# Minibinder variants against a NifU family FeS assembly protein

The target is the SUF system FeS assembly protein, NifU family, from Spirochaetia.

Target sequence: MSLSEDLYKDIIIEYSQNPKHFGEPAGCTIHEEGVNRSCGDEVTLHLQIEDGIIKTVGFTGQGCSISTASAEMLATVVEGKTLEEARDLIGRFKGMILEEKDPQFSDDLEDLEALKGVVRYPVRVKCATLSWNTLEQAIEQR

Starting binder sequence: EPGWTPREQAQRETDAFMKRMDRAVIAVGRAHGEESDETVAFYRAVNVLINRHFAELEEVLKKH

Predicted structure:
């Protein structure tokens, strides 16, 4: 078993236990709900966007440890980013998971690559992408 | 298996557990319909088992 496959579970634990962005922060005016009809996972993203910058990110909902870790990773990397930067990150992440493309993440984003391990569990691919699809929805018209 | 550390054994058991859960959800979806109440209820029950498994895995990894 490759080292990257072994690290996948360690990273899931790190991001899913005591997530820093779980909850609804004060001042959020955008509340975007994402639902996976096939499995019933739910996430709501709570955002404050000012001058094209994602200032604050929180999430609530229910799902498995993989969906929680993915949502925490998303919140961590997009908080402070412009909408254009967030769209770029979403496209790279989804390309990595759904099309097995090289995301070309910088070193500070390399934790995201650990979620590639989810492709071994096809049911969980939808868990890993739910929050990313939800953010894409939330910022599409902005 | 002989020679594996507790950490290595727990990670291998996690992979086997996740594959088994994935196959079970797929089988239930094929039998009842992927968006049926039965499949969604089963998926949510599996989420509880996965979450418990990862909490137990965290405890093993802290000790070793």
């Amino acid at each position: 078993m490759s080292l990257s496959e072994d690290l996948y579970k360690d990273i899931i634990i790190e991001y899913s236990q005591n997530p820093k962005h779980f909850g609804e922060p004060a001042g959020c005016t955008i509340h975007e709900e994402g639902v996976n009809r096939s499995c019933g996972d739910e996430v709501t993203l709570h955002l404050q966007i000012e001058d094209g910058i994602i200032k604050t990110v929180g999430f609530t909902g229910q799902g498995c440890s993989i969906s929680t870790a993915s949502a925490e990773m998303l919140a961590t990397v997009v908080e402070g980013k412009t909408l254009e930067e967030a769209r770029d990150l979403i496209g790279r992440f989804k390309g990595m998971i759904l099309e097995e493309k090289d995301p070309q993440f910088s070193d500070d984003l390399e934790d995201l690559e650990a979620l590639k391990g989810v492709v071994r569990y096809p049911v969980r691919v939808k868990c890993a992408t739910l929050s990313w699809n939800t953010l894409e929805q939330a910022i599409e018209q902005r | 298996e002989p020679g594996w550390t507790p950490r290595e054994q727990a990670q291998r058991e996690t992979d086997a557990f996740m594959k088994r859960m994935d196959r079970a959800v797929i089988a239930v979806g094929r039998a009842h319909g992927e968006e049926s109440d039965e499949t969604v209820a089963f998926y949510r029950a599996v989420n509880v088992l996965i979450n418990r498994h990862f909490a137990e895995l965290e405890e093993v990894l802290k000790k070793h």

All structures, and all verdicts on stronger, weaker or unchanged binding, are computed rather than measured.

## The binder's two helices and connecting loop

Here isoleucine in place of Asn47 sharply lowers predicted binding. This helix 2 asparagine hydrogen-bonds to target Asp41 and Arg124 and rests against Gly63 and Cys64. Isoleucine's side chain cannot form those bonds, which may be why the variant has no reliable placement on the target.

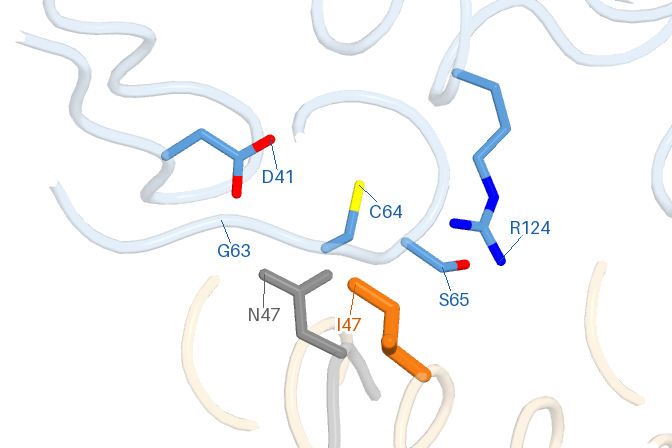
Isoleucine (orange) in place of Asn47 (gray), with target Asp41, Gly63, Cys64 and Arg124 in blue. Only one of the repeated predictions is pictured each time, with dashes for its possible hydrogen bonds; the text goes by what most predictions agree on, which may be fewer bonds.

Per the model, binding with histidine in place of Glu34 falls far below that of the parent sequence, the best design so far. This loop glutamate only grazes target Ser38, yet the variant cannot be positioned with confidence. The contacts do not explain the loss.

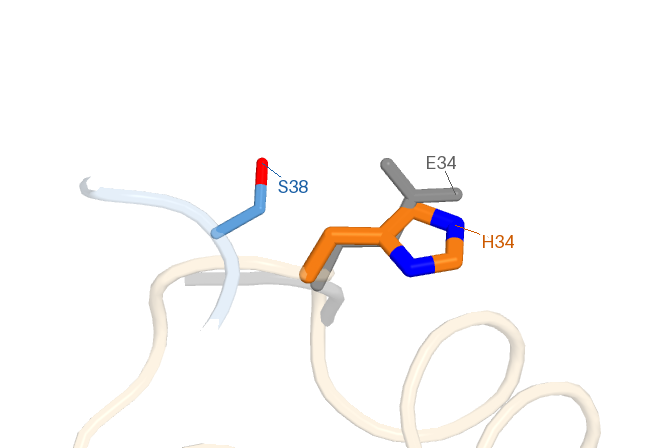
Histidine in place of Glu34, overlaid on the parent's pose beside target Ser38.

Tryptophan in place of Asp22 is flagged for a large drop in predicted affinity. The helix 1 aspartate lies against target Tyr121 and Val123 and hydrogen-bonds to the Val123 backbone. The variant's placement is uncertain, but a bulky ring probably cannot replace this compact acceptor.

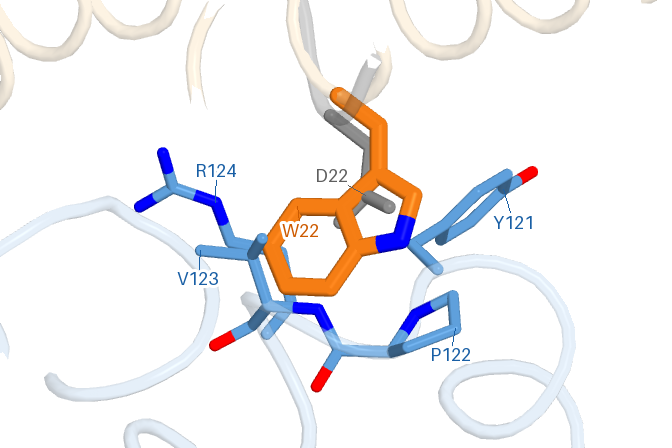
Tryptophan in place of Asp22, overlaid on the parent's pose near target Tyr121, Val123 and Arg124.

The expected effect of isoleucine in place of Leu61 is neutral for binding. Both side chains, near the end of helix 2, merely brush target Asp10 and Ile13. The change is not kept.

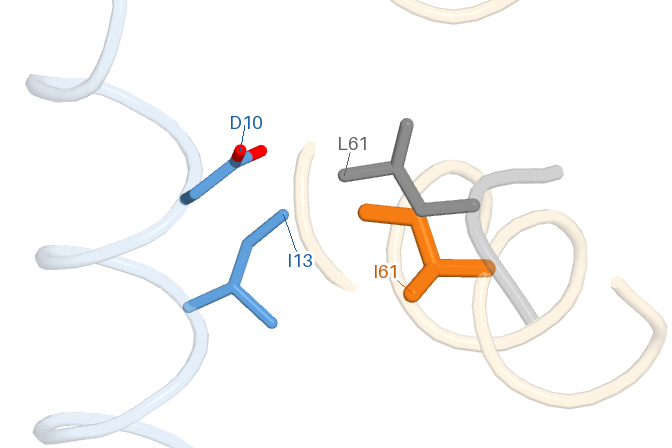
Isoleucine in place of Leu61, with target Asp10 and Ile13.

Here isoleucine in place of Met18 greatly lowers modelled binding. Methionine reaches from helix 1 to target Tyr121 and Arg124, whereas the variant finds no dependable fit. A shorter, branched side chain may be unable to fill the same space.

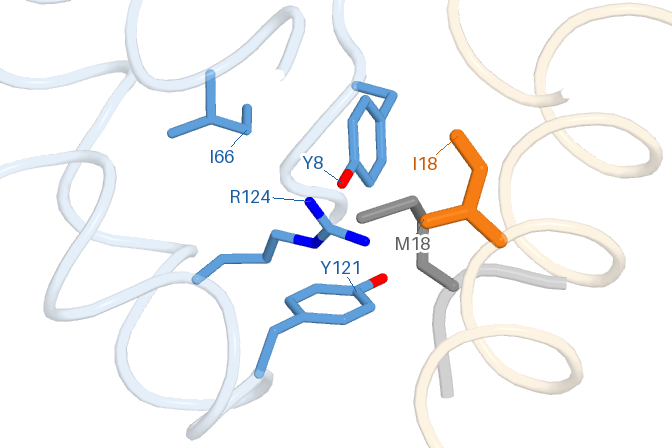
Isoleucine in place of Met18, with target Tyr8, Ile66, Tyr121 and Arg124.

With histidine in place of Arg7, computed binding moves neither up nor down, and the parent sequence stays. A salt bridge from helix 1 to target Asp10 gives way to faint contact with Asp6 and Asp10, suggesting that the bridge contributes little.

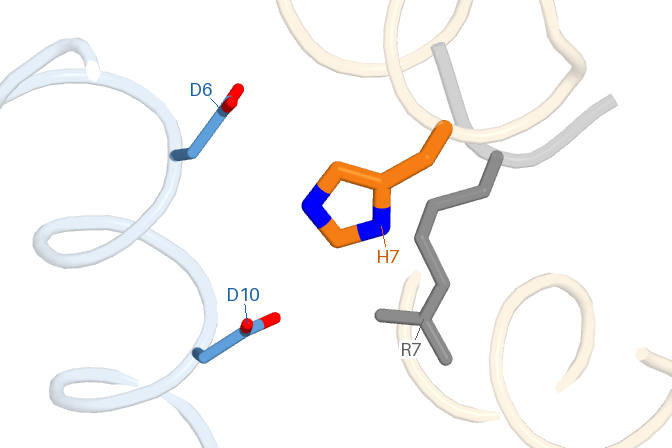
Histidine in place of Arg7, with target Asp6 and Asp10.

Asparagine in place of Glu34 registers a steep fall in predicted affinity. As with histidine, no trustworthy complex emerges. Both changes remove a negative charge from the loop, which may matter, although the slight contact with target Ser38 does not show why.

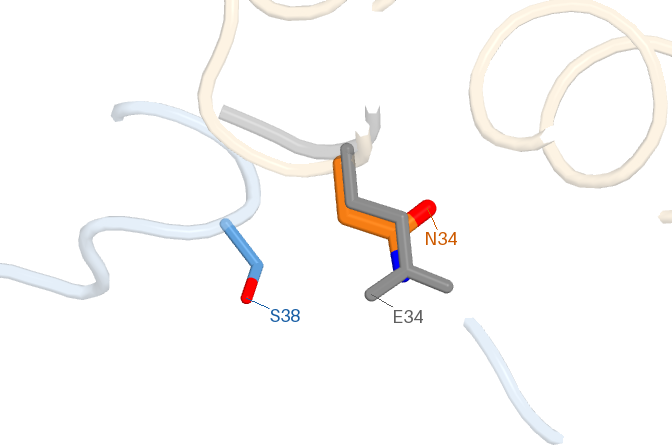
Asparagine in place of Glu34, overlaid on the parent's pose beside target Ser38.

Valine in place of Ile26 has a neutral effect on predicted binding. The shorter helix 1 side chain nearly loses touch with target Val123, while binder Gln11 and Arg12 gain contact with target Met1. The starting design remains the parent sequence.

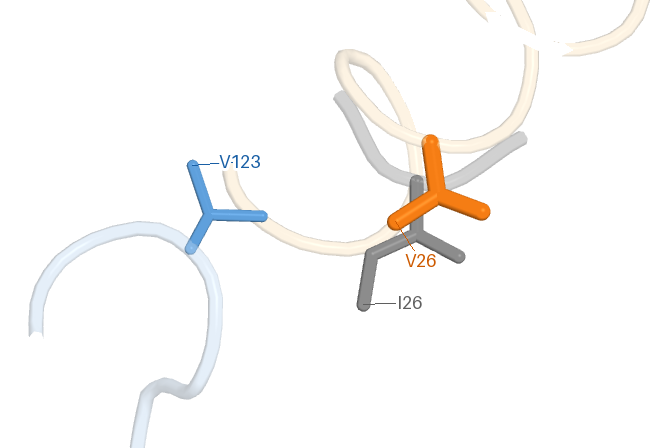
Valine in place of Ile26, with target Val123.

## Along binder helix 1

Here tyrosine in place of Gln11 raises predicted binding, and the change is carried forward. Like glutamine, tyrosine lies against target Lys9 and hydrogen-bonds to Asp10, and binder Leu61 now also meets target Asp10. The ring plausibly offers a broader packing surface while preserving the polar contact.

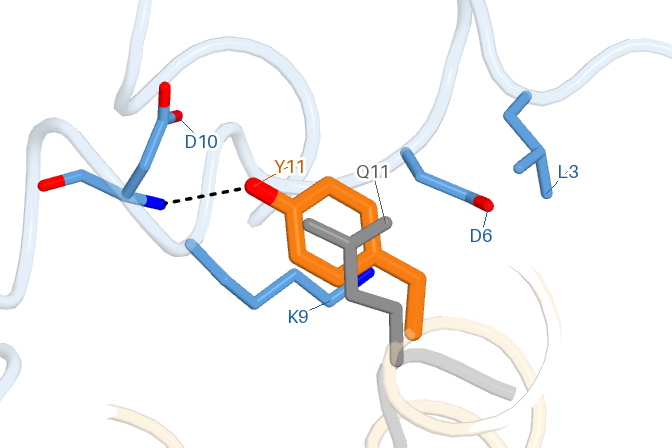
Tyrosine in place of Gln11, with target Asp6, Lys9 and Asp10.

Per the model, binding with methionine in place of Ile26 stays level with the new parent sequence, which is retained. Either residue leans on target Val123. Together with the valine result, this suggests that the position accepts several hydrophobic shapes.

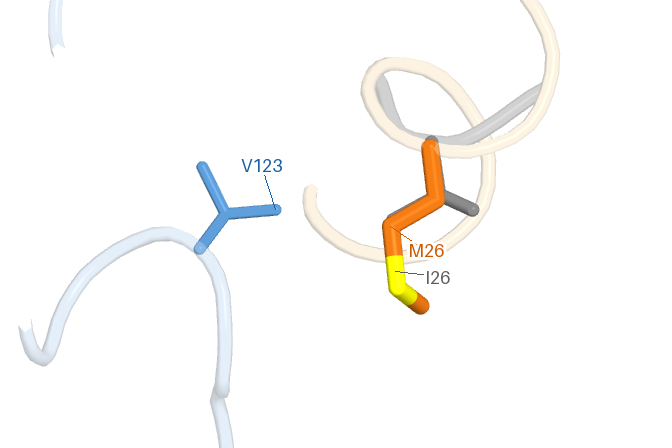
Methionine in place of Ile26, with target Val123.

Proline in place of Asp15 sends predicted affinity far down and is rejected. Aspartate forms a salt bridge with target Arg120 and a hydrogen bond with Tyr121, while proline only skims target Asp6 and Tyr121. Losing those polar bonds probably hurts, and proline may also distort the helix.

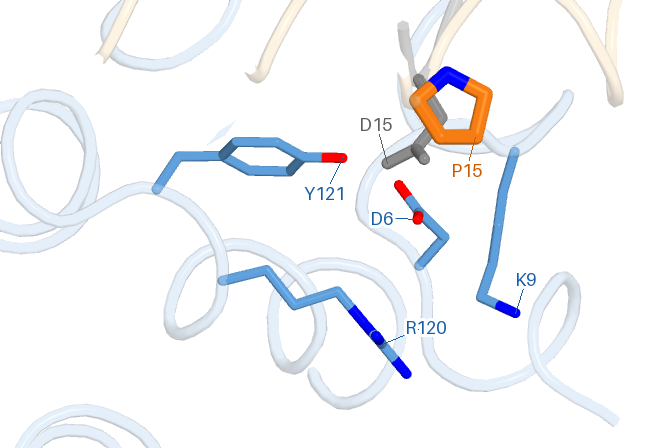
Proline in place of Asp15, with target Asp6, Lys9, Arg120 and Tyr121.

## Along binder helix 2

The computed effect of aspartate in place of Arg44 is unfavorable for binding. Arginine hydrogen-bonds to the backbone of target Gly40 and pairs with Glu42. Aspartate scarcely reaches Gly40, and its negative charge seems poorly suited to this acidic patch.

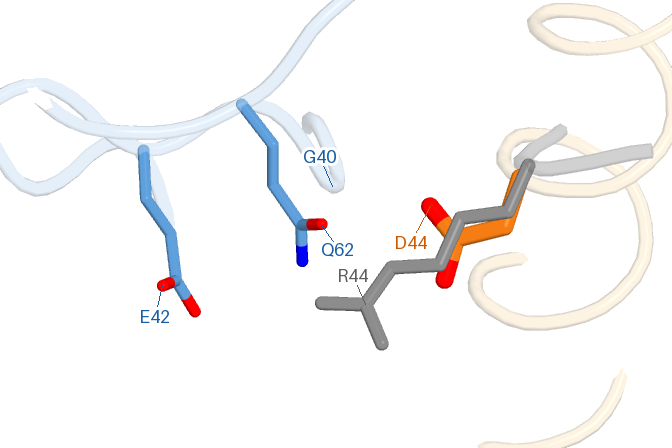
Aspartate in place of Arg44, with target Gly40, Glu42 and Gln62.

Here tyrosine in place of Arg44 lowers predicted binding, so arginine stays. Tyrosine sits against target Gly40 and keeps the hydrogen bond to its backbone. Both replacements give up the salt bridge to target Glu42, a likely common cause of the decline.

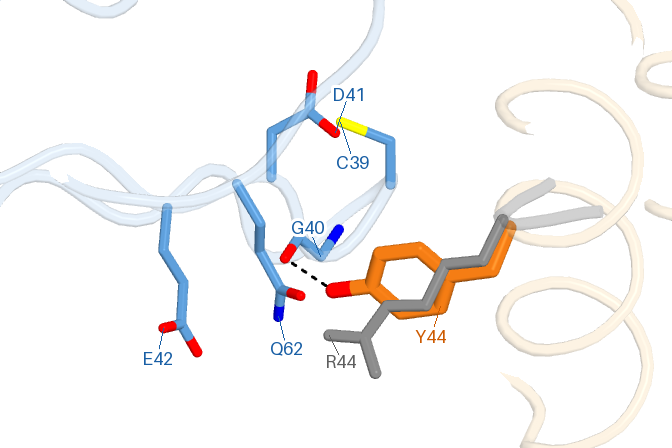
Tyrosine in place of Arg44, with target Gly40, Asp41 and Glu42.

With tyrosine in place of Ile50, modelled binding moves far below that of the parent sequence. The ring keeps contact with target Arg124 and adds Ile66, but binder Tyr43 loses its hydrogen bond to target Asp41, and binder Tyr11 its packing against target Lys9. The extra bulk may unsettle the wider interface, and the change is dropped.

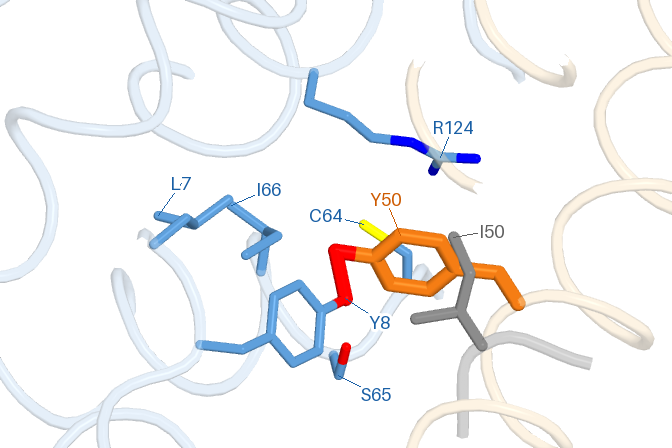
Tyrosine in place of Ile50, with target Ser65, Ile66 and Arg124.

Arginine in place of Glu58 registers a rise in predicted affinity and joins Tyr11 in the parent sequence. Arginine retains the contact with target Ile13 and also meets Gln17, hydrogen-bonding to it. Its longer reach may account for the gain, though binder Asp15 also acquires bonds to target Tyr8 and Lys9.

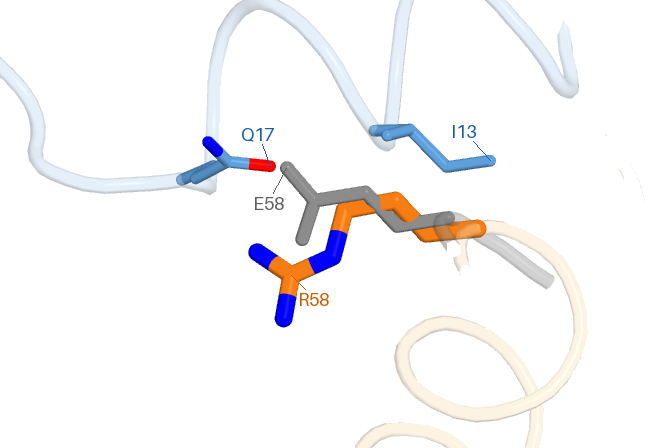
Arginine in place of Glu58, with target Ile13 and Gln17.

## The patches around target Lys9 and Cys39

The expected effect of valine in place of Asp15 is strongly unfavorable for binding. In this parent, aspartate hydrogen-bonds to target Tyr8 and Tyr121 and pairs with Lys9, despite the like charge of nearby Asp6. Valine simply rests on Tyr8. As with proline, the missing polar network is the likely cost.

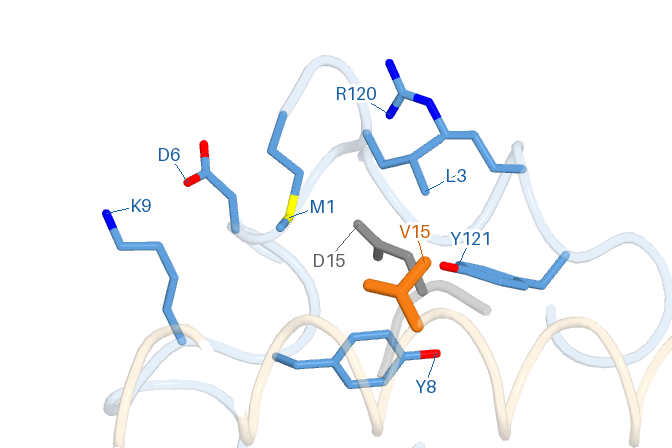
Valine in place of Asp15, with target Asp6, Tyr8, Lys9 and Tyr121.

Here aspartate in place of Tyr11 lowers computed binding. Tyrosine now spans target Asp6, Lys9 and Asp10, hydrogen-bonding to the last, whereas aspartate offers only a salt bridge to Lys9. That charge pair apparently cannot make up for the ring's coverage.

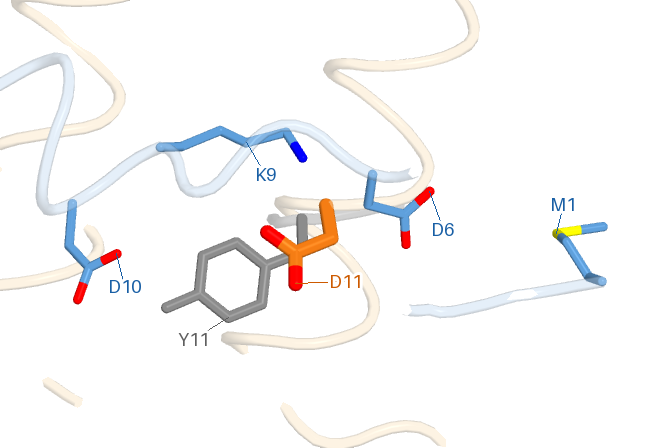
Aspartate in place of Tyr11, with target Asp6, Lys9 and Asp10.

Per the model, binding with isoleucine in place of Phe54 moves downward, again leaving the parent sequence unchanged. The helix 2 ring nestles against target Lys9, Ile12 and Ile13. Isoleucine meets target Tyr8 and Ile13, and binder Tyr11 loses its hold on target Lys9 and Asp10. The larger aromatic surface probably fills this patch better.

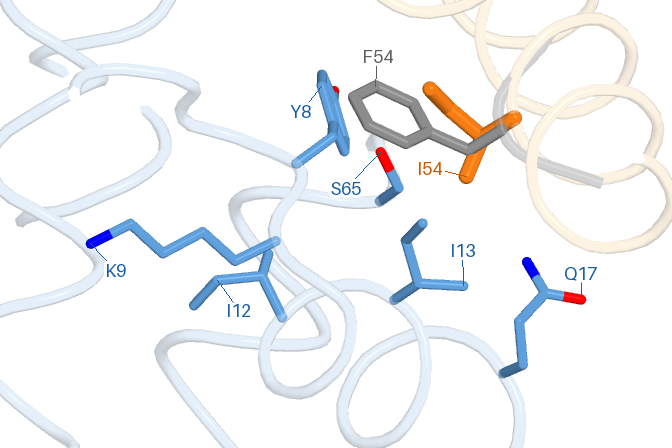
Isoleucine in place of Phe54, with target Tyr8, Lys9, Ile12 and Ile13.

Alanine in place of Tyr43 is flagged for higher predicted affinity and is kept. The helix 2 tyrosine touches target Cys39, Asp41, Val123, Arg124 and Cys127, hydrogen-bonding to Asp41 and Arg124. Alanine retains only Cys39. However, binder Asp22 gains a salt bridge to target Arg124 and a hydrogen bond to its backbone, so removing the ring may allow a better polar pairing.

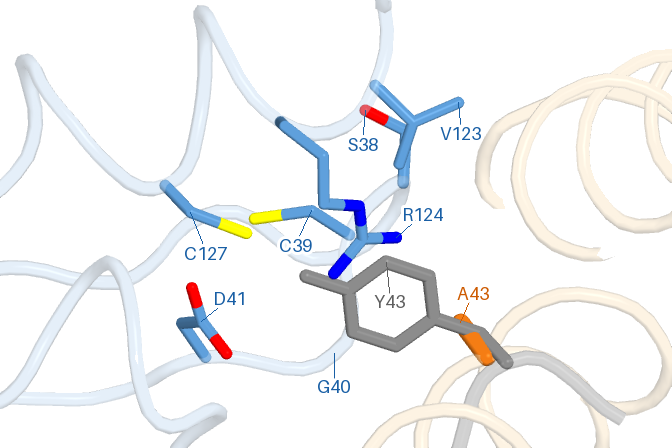
Alanine in place of Tyr43, with target Cys39, Asp41, Val123, Arg124 and Cys127.

## The whole interface

The best design has tyrosine in place of Gln11, alanine in place of Tyr43 and arginine in place of Glu58. Its predicted binding ranks far above that of the start, and its interface is modelled with confidence.

Final binder sequence: EPGWTPREQAYRETDAFMKRMDRAVIAVGRAHGEESDETVAFARAVNVLINRHFAELREVLKKH

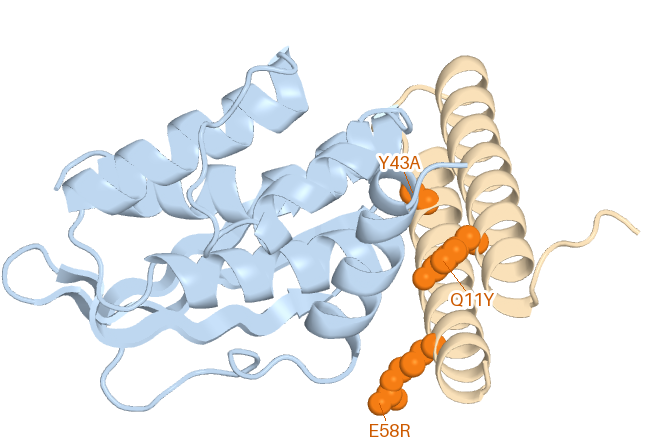
The final complex, with the target pale blue, the binder pale orange, and binder Tyr11, Ala43 and Arg58 as orange spheres.

Around target Arg124, the predictions favor compact polar groups beside well-fitted hydrophobic ones. Binder Asp22 and Asn47 bond to that arginine, Met18 and Ile50 lie against it, and a small residue is preferred at position 43. Binder Asn51 also hydrogen-bonds to target Gly63 and Ser65, although no variant tests it.

Along the target helix from Asp6 to Gln17, they favor aromatic rings at binder positions 11 and 54, aspartate at 15 and arginine at 58. They also favor keeping binder Glu34, which pairs with target Lys126 in the final complex, and Arg44, even though its salt bridge is absent there. Binder positions 7, 26 and 61 tolerate the replacements tried.

The predictions argue against bulky rings at binder positions 22 and 50, isoleucine at 18 and 54, nonpolar residues at 15 and 47, and giving up the negative charge at 34 or the positive charge at 44.